# Fitting a nanobody to a cupin domain

This site asks a binder to cover hydrophobic side chains while accommodating the acidic and basic groups among them. The target is the (S)-ureidoglycine aminohydrolase cupin domain-containing protein of Paracoccus seriniphilus. All structures and binding outcomes here are computed predictions, not measurements.

Target sequence: MSLLKKIDLSEAGDPVPSKCAPEKLIAGDPDFLTWAFDDTGDGHIRTGIWEATPGENHSIKGEMFEFCHLLDGVIEVTEEGHDPRIFRKGDSFIMKPGYRGIWKTIETVRKIYVIVG

Starting nanobody: EVQLVESGGGLVQPGGSLRLSCAASGRTSLIQTMGWFRQAPGKGRELVASIDVYLGLTYYPDSVEGRFTISRDNAKRMVYLQMNSLRAEDTAVYYCAADEDPDGFAPDYYWGQGTQVTVSS

Numbering is sequential along each chain, not by an antibody scheme. Each step modifies the parent, the best design so far.

## Step 1

The binder takes glycine in place of Arg27, which salt-bridges target Asp42, and proline in place of Leu55, which touches target Ile60 and Arg100. Binding is expected to fall far below the parent's. No reliable pose emerges, though proline may distort CDR2.

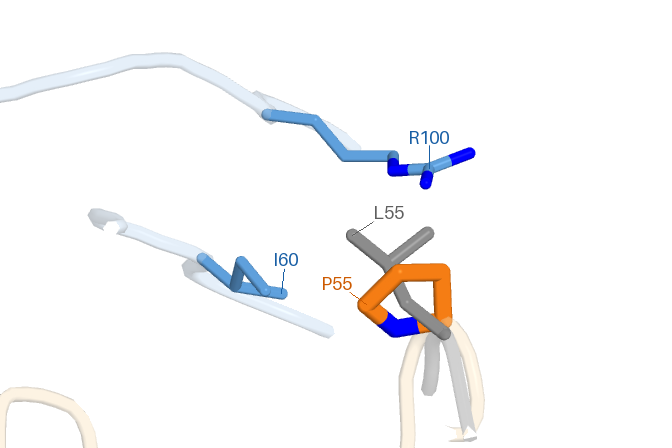
Proline in place of Leu55 near target Ile60 and Arg100, with the old side chain gray, the new orange and the target blue. Each close-up shows one of several predicted models, with close polar atoms joined by dashes; the discussion ignores those that don't recur across predictions.

## Step 2

Valine in place of Thr33 and tryptophan in place of Tyr59 alter two contacts with target Glu23. Leucine in place of Phe105 alters a CDR3 contact with target Phe32, Thr34 and Trp50. The mutant should bind about as well as the parent, which is retained.

Val33 loses a hydrogen bond, Trp59 keeps tyrosine's partners, and Leu105 meets target Trp50, Tyr113 and Ile115. Gains and losses may cancel.

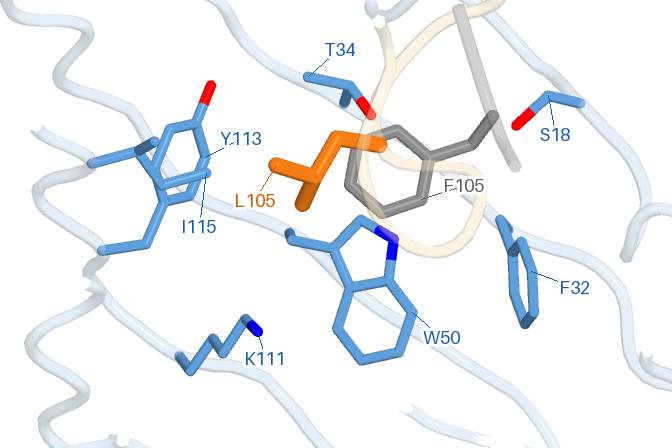
Leucine in place of Phe105, with target Phe32, Thr34, Trp50 and Tyr113.

## Step 3

The variant has lysine in place of Thr33, valine in place of Asp103 and leucine in place of Gly104. In the parent, Thr33 hydrogen-bonds to target Glu23, Asp103 pairs with target Lys61 and Lys111, and Gly104 grazes the surface. The binder's predicted hold loosens sharply. No dependable pose results, perhaps because lysine and leucine lack room.

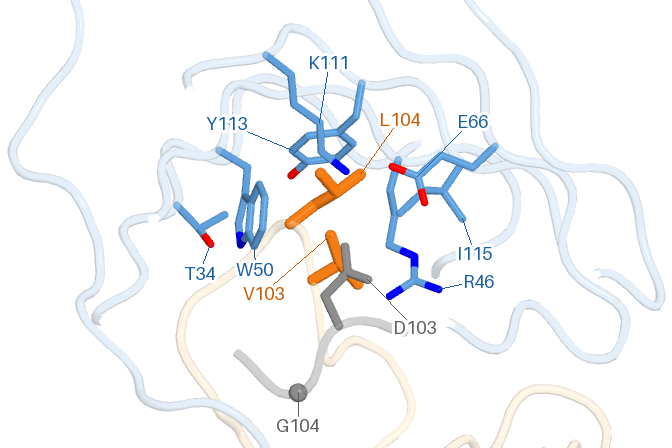
Valine in place of Asp103 and leucine in place of Gly104, overlaid on the parent's pose near target Trp50 and Lys111.

## Step 4

Lysine in place of Arg27 changes the partner of target Asp42, and aspartate in place of Tyr59 changes the residue against target Pro22 and Glu23. In simulations, the variant binds far less favorably than the parent. Its placement is uncertain, but Asp59 could repel target Glu23.

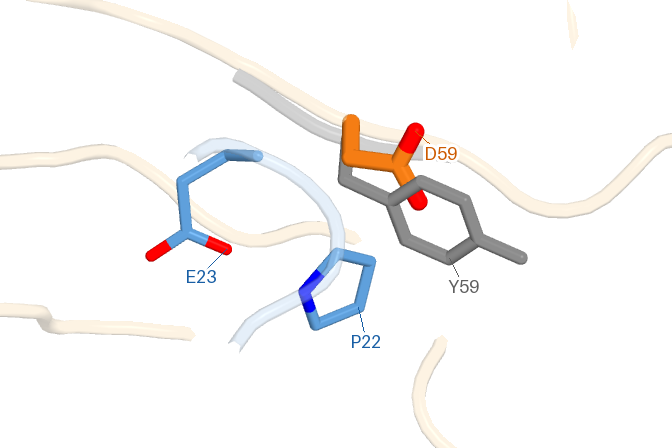
Aspartate in place of Tyr59, with target Pro22 and Glu23.

## Step 5

CDR1 takes arginine in place of Ser29, which brushes target Glu63, and CDR2 takes phenylalanine in place of Asp52, which salt-bridges target Lys24. The pair is predicted to benefit binding, and the variant becomes the parent.

Arg29 forms a salt bridge with target Glu63, while Phe52 lies against target Glu23, Lys24, His58 and Ile60. Broad ring packing may outweigh the lost charge pair, although neither replacement is tested alone.

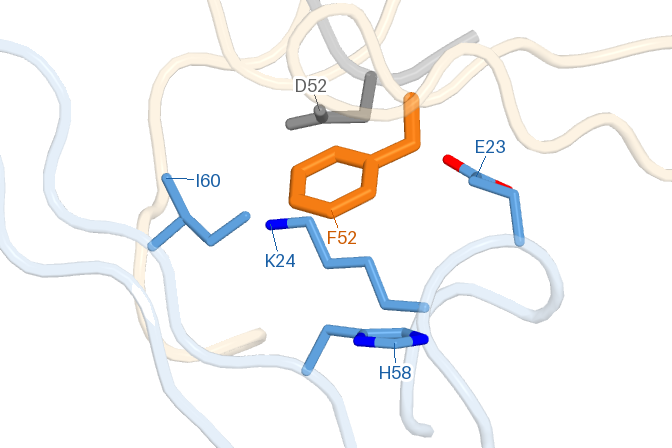
Phenylalanine in place of Asp52, with target Glu23, Lys24, His58 and Ile60.

## Step 6

This step puts lysine in place of Ser50, which hydrogen-bonds to target Glu23, and leucine in place of Asp103, the partner of target Lys61 and Lys111. Binding is expected to decrease greatly relative to the parent. The pose is unresolved, but lysine may be too long, and leucine cannot satisfy charged neighbors.

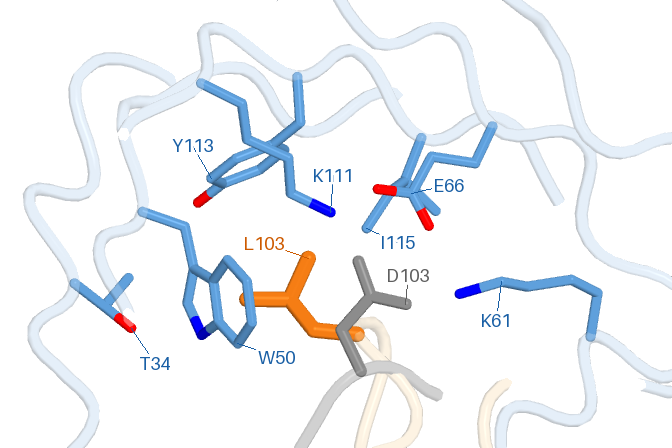
Leucine in place of Asp103, with target Lys61, Glu66 and Lys111.

## Step 7

CDR3 receives aspartate in place of Pro102, which rests on target Met64 and Ile115, and serine in place of Asp103, which bridges two target lysines near Glu66. The mutant should bind less avidly than the parent.

Asp102 finds no lasting partner, while Ser103 touches target Tyr113 and Ile115. Trading proline's hydrophobic contact for a charge is a plausible cost.

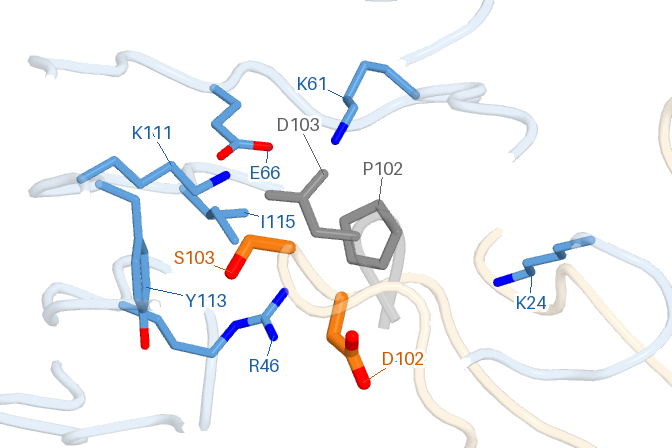
Aspartate in place of Pro102 and serine in place of Asp103, with target Lys61, Tyr113 and Ile115.

## Step 8

The binder takes tyrosine in place of Phe105, now against target Trp50, Lys111, Tyr113 and Ile115, and lysine in place of Pro107, which skims target Ser18. Its modelled hold tightens, and both replacements carry forward.

Tyr105 keeps most of the ring's packing and hydrogen-bonds to target Glu66 and Lys111, so its hydroxyl probably suits these charged neighbors. Target Arg46 also gains packing from Lys107 and a salt bridge from binder Asp101, so either replacement could contribute.

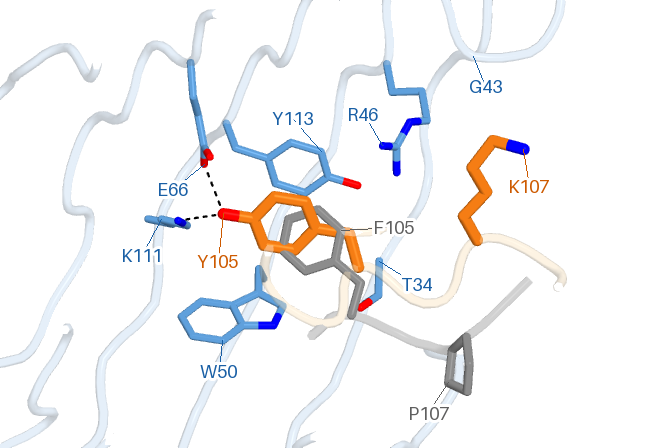
Tyrosine in place of Phe105 and lysine in place of Pro107, with target Arg46, Trp50, Glu66 and Lys111.

## Step 9

The replacements are aspartate in place of Leu30, aspartate in place of Ala106 and proline in place of Lys107. On the target, Leu30 covers Met64 and Gly117, Ala106 meets Val16 and Thr34, and Lys107 touches Arg46. The simulated variant binds much less favorably than the parent.

Pro107 reaches target Val16 and Ser18, but neither aspartate makes substantial contact. Lost nonpolar packing probably contributes.

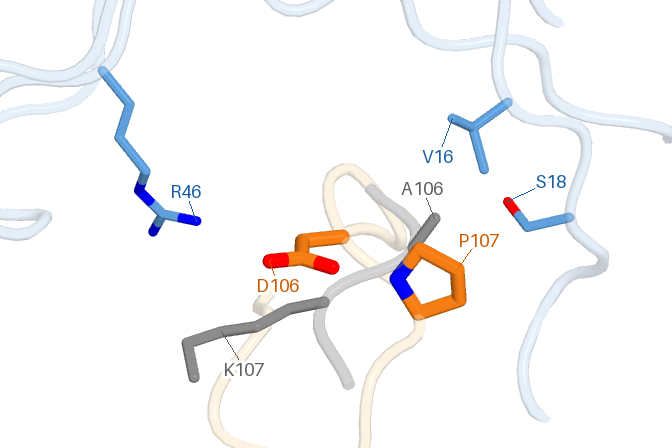
Aspartate in place of Ala106 and proline in place of Lys107 near target Val16, Ser18 and Arg46, with the parent overlaid on the new pose.

## Step 10

Glutamate in place of Thr33 and glutamine in place of Thr58 alter residues that respectively hydrogen-bond to and graze target Glu23. Tyrosine in place of Leu55 alters a contact with target His58 and Ile60. The combination is predicted to be very harmful to binding. No credible pose appears, but repulsion between Glu33 and target Glu23 is possible.

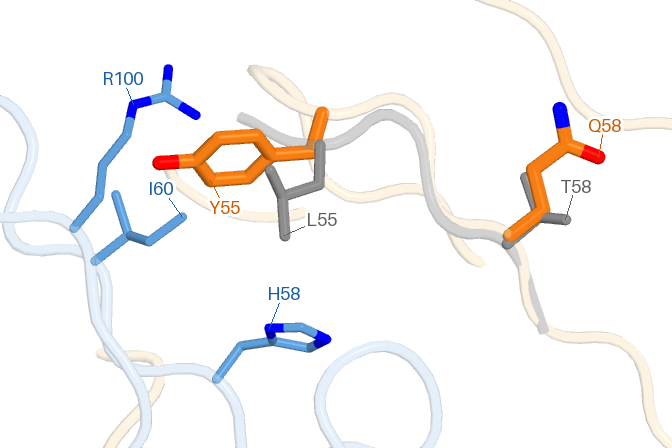
Tyrosine in place of Leu55 and glutamine in place of Thr58, overlaid on the parent's pose near target His58, Ile60 and Arg100.

## Step 11

The variant has leucine in place of Tyr59, which covers target Pro22 and Glu23, and tryptophan in place of Lys107, which touches target Arg46. Binding is expected to drop steeply from the parent's level.

Trp107 reaches target Arg46, Met64 and Ile115, but Leu59 retains only target Pro22, and binder Pro102 leaves target Ile115. The bulky indole may unsettle CDR3 while leucine covers less than tyrosine.

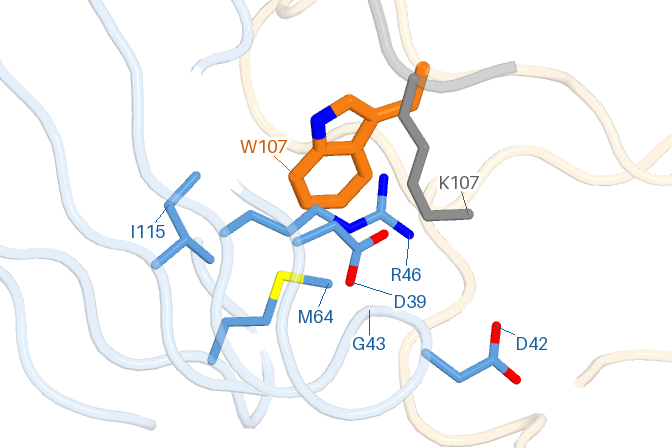
Tryptophan in place of Lys107, with target Arg46, Met64 and Ile115.

## Step 12

This step puts leucine in place of Ser50, hydrogen-bonded to target Glu23, and isoleucine in place of Tyr105, hydrogen-bonded to target Glu66 and Lys111. The mutant should bind far less avidly than the parent.

Leu50 touches target Pro22 and Glu23, and Ile105 meets target Trp50, Tyr113 and Ile115. Neither has a hydroxyl, which probably leaves target charges less well satisfied.

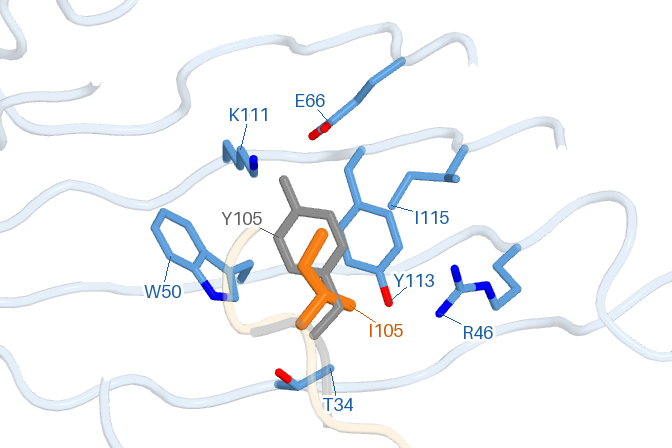
Isoleucine in place of Tyr105, with target Trp50, Glu66, Lys111 and Tyr113.

## Step 13

The binder receives isoleucine in place of Arg27, which hydrogen-bonds to the backbone of target Asp42, and tyrosine in place of Glu100, whose backbone bonds to target Arg46. Its computed hold loosens greatly.

Neither new residue keeps a steady contact, and binder Leu30 and Pro102 lose some packing, suggesting that both loops shift.

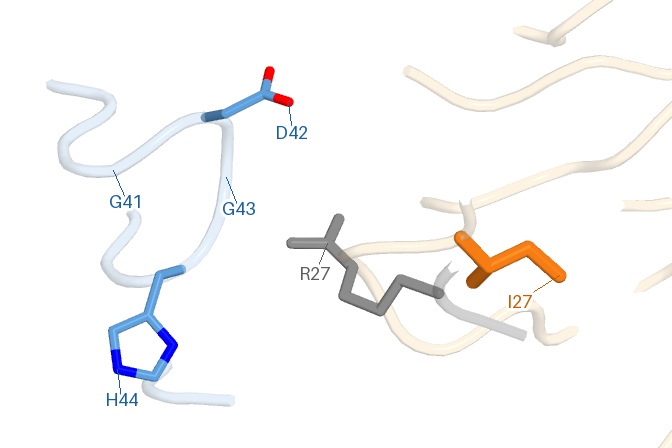
Isoleucine in place of Arg27, with target Gly41 through His44.

## Step 14

Aspartate in place of Leu30 and aspartate in place of Ala106 alter contacts with target Met64 and Val16, respectively. Serine in place of Thr33 alters a partner of target Glu23. In simulations, this variant binds far less favorably than the parent.

Ser33 preserves threonine's contacts, and Asp106 salt-bridges target Arg46, but binder Asp101 loses its own bridge there. Asp30 sits near target Glu63, so repulsion and lost packing are likely costs.

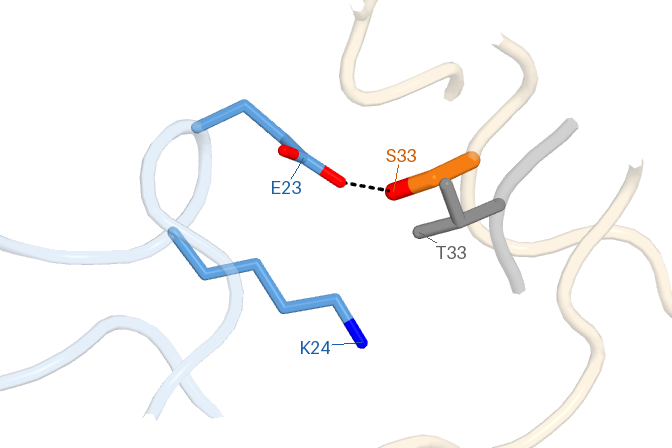
Serine in place of Thr33, with target Glu23 and Lys24.

## Step 15

The variant has serine in place of each of Arg29, Thr33 and Asp103. On the target, Arg29 pairs with Glu63, Thr33 bonds to Glu23, and Asp103 engages Ser59 and Lys61 close to Glu66. The set is predicted to benefit binding and carries forward.

Ser29 and Ser33 hydrogen-bond to those same partners, Glu63 and Glu23, while Ser103 bonds to target Lys61 and Glu66. A neutral hydroxyl may serve both charges without aspartate's repulsion, though its contribution is not isolated.

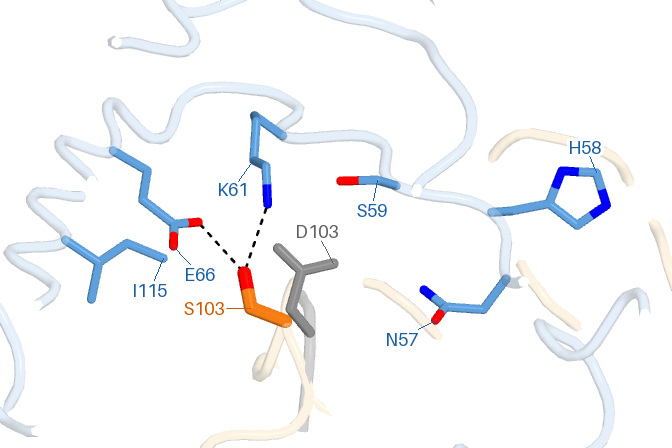
Serine in place of Asp103, with target Ser59, Lys61 and Glu66.

## Step 16

The binder takes lysine in place of Ser33, which bonds to target Glu23, and glutamine in place of Leu55, which lies on target His58 and Ile60. Binding is expected to decrease sharply relative to the parent. Without a trustworthy pose, crowding by lysine and lost hydrophobic contact remain conjectures.

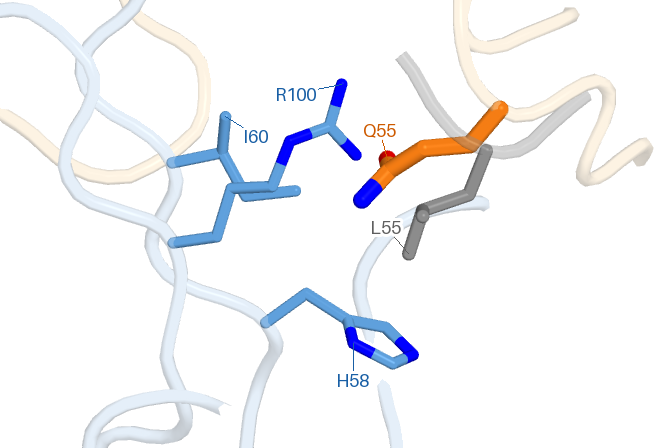
Glutamine in place of Leu55, overlaid on the parent's pose near target His58, Ile60 and Arg100.

## Step 17

This step puts asparagine in place of Leu30, which covers target Met64 and Gly117, and arginine in place of Tyr59, which covers target Pro22 and Glu23. The mutant should bind much less avidly than the parent. Modelling settles on no clear pose, possibly because both packing residues become more polar.

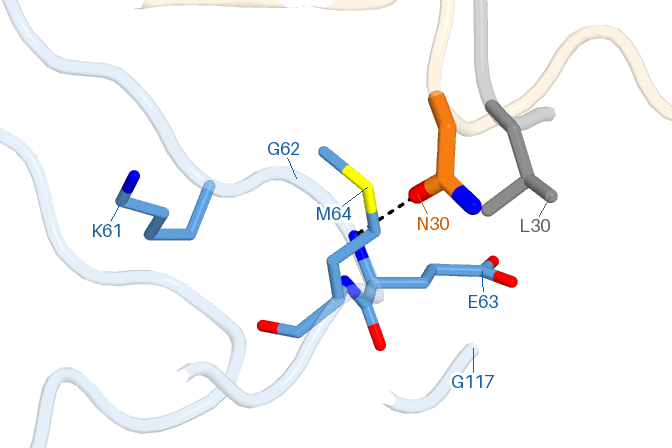
Asparagine in place of Leu30, with target Glu63, Met64 and Gly117.

## What the target wants

The best design comes from step 15 and is predicted to bind far better than the start. It carries Ser33, Phe52, Ser103, Tyr105 and Lys107, with position 29 back to serine.

Final nanobody: EVQLVESGGGLVQPGGSLRLSCAASGRTSLIQSMGWFRQAPGKGRELVASIFVYLGLTYYPDSVEGRFTISRDNAKRMVYLQMNSLRAEDTAVYYCAADEDPSGYAKDYYWGQGTQVTVSS

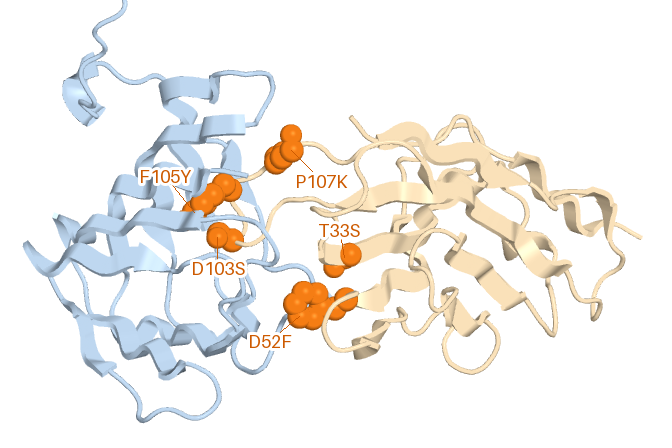
The final complex, with the target pale blue, the binder pale orange and side chains that differ from the start as orange spheres.

The predictions favor hydroxyl groups facing the target's charges: small ones at binder positions 33 and 50 for Glu23, serine at 103 for Lys61 and Glu66, and tyrosine at 105 for Glu66 and Lys111 beside Trp50. They also favor broad packing, with binder Phe52 and Leu55 on target His58 and Ile60, Tyr59 on target Pro22, and Leu30 and Pro102 on target Met64.

Because replacements come in groups, individual preferences are inferences. The predictions disfavor designs with aspartate at binder positions 30, 59, 102 or 106, long side chains at 33 or 50, or a replacement for Arg27 or Leu55. Even beside target Glu23, designs with a short hydrogen-bonding side chain fare better than those with an oppositely charged lysine.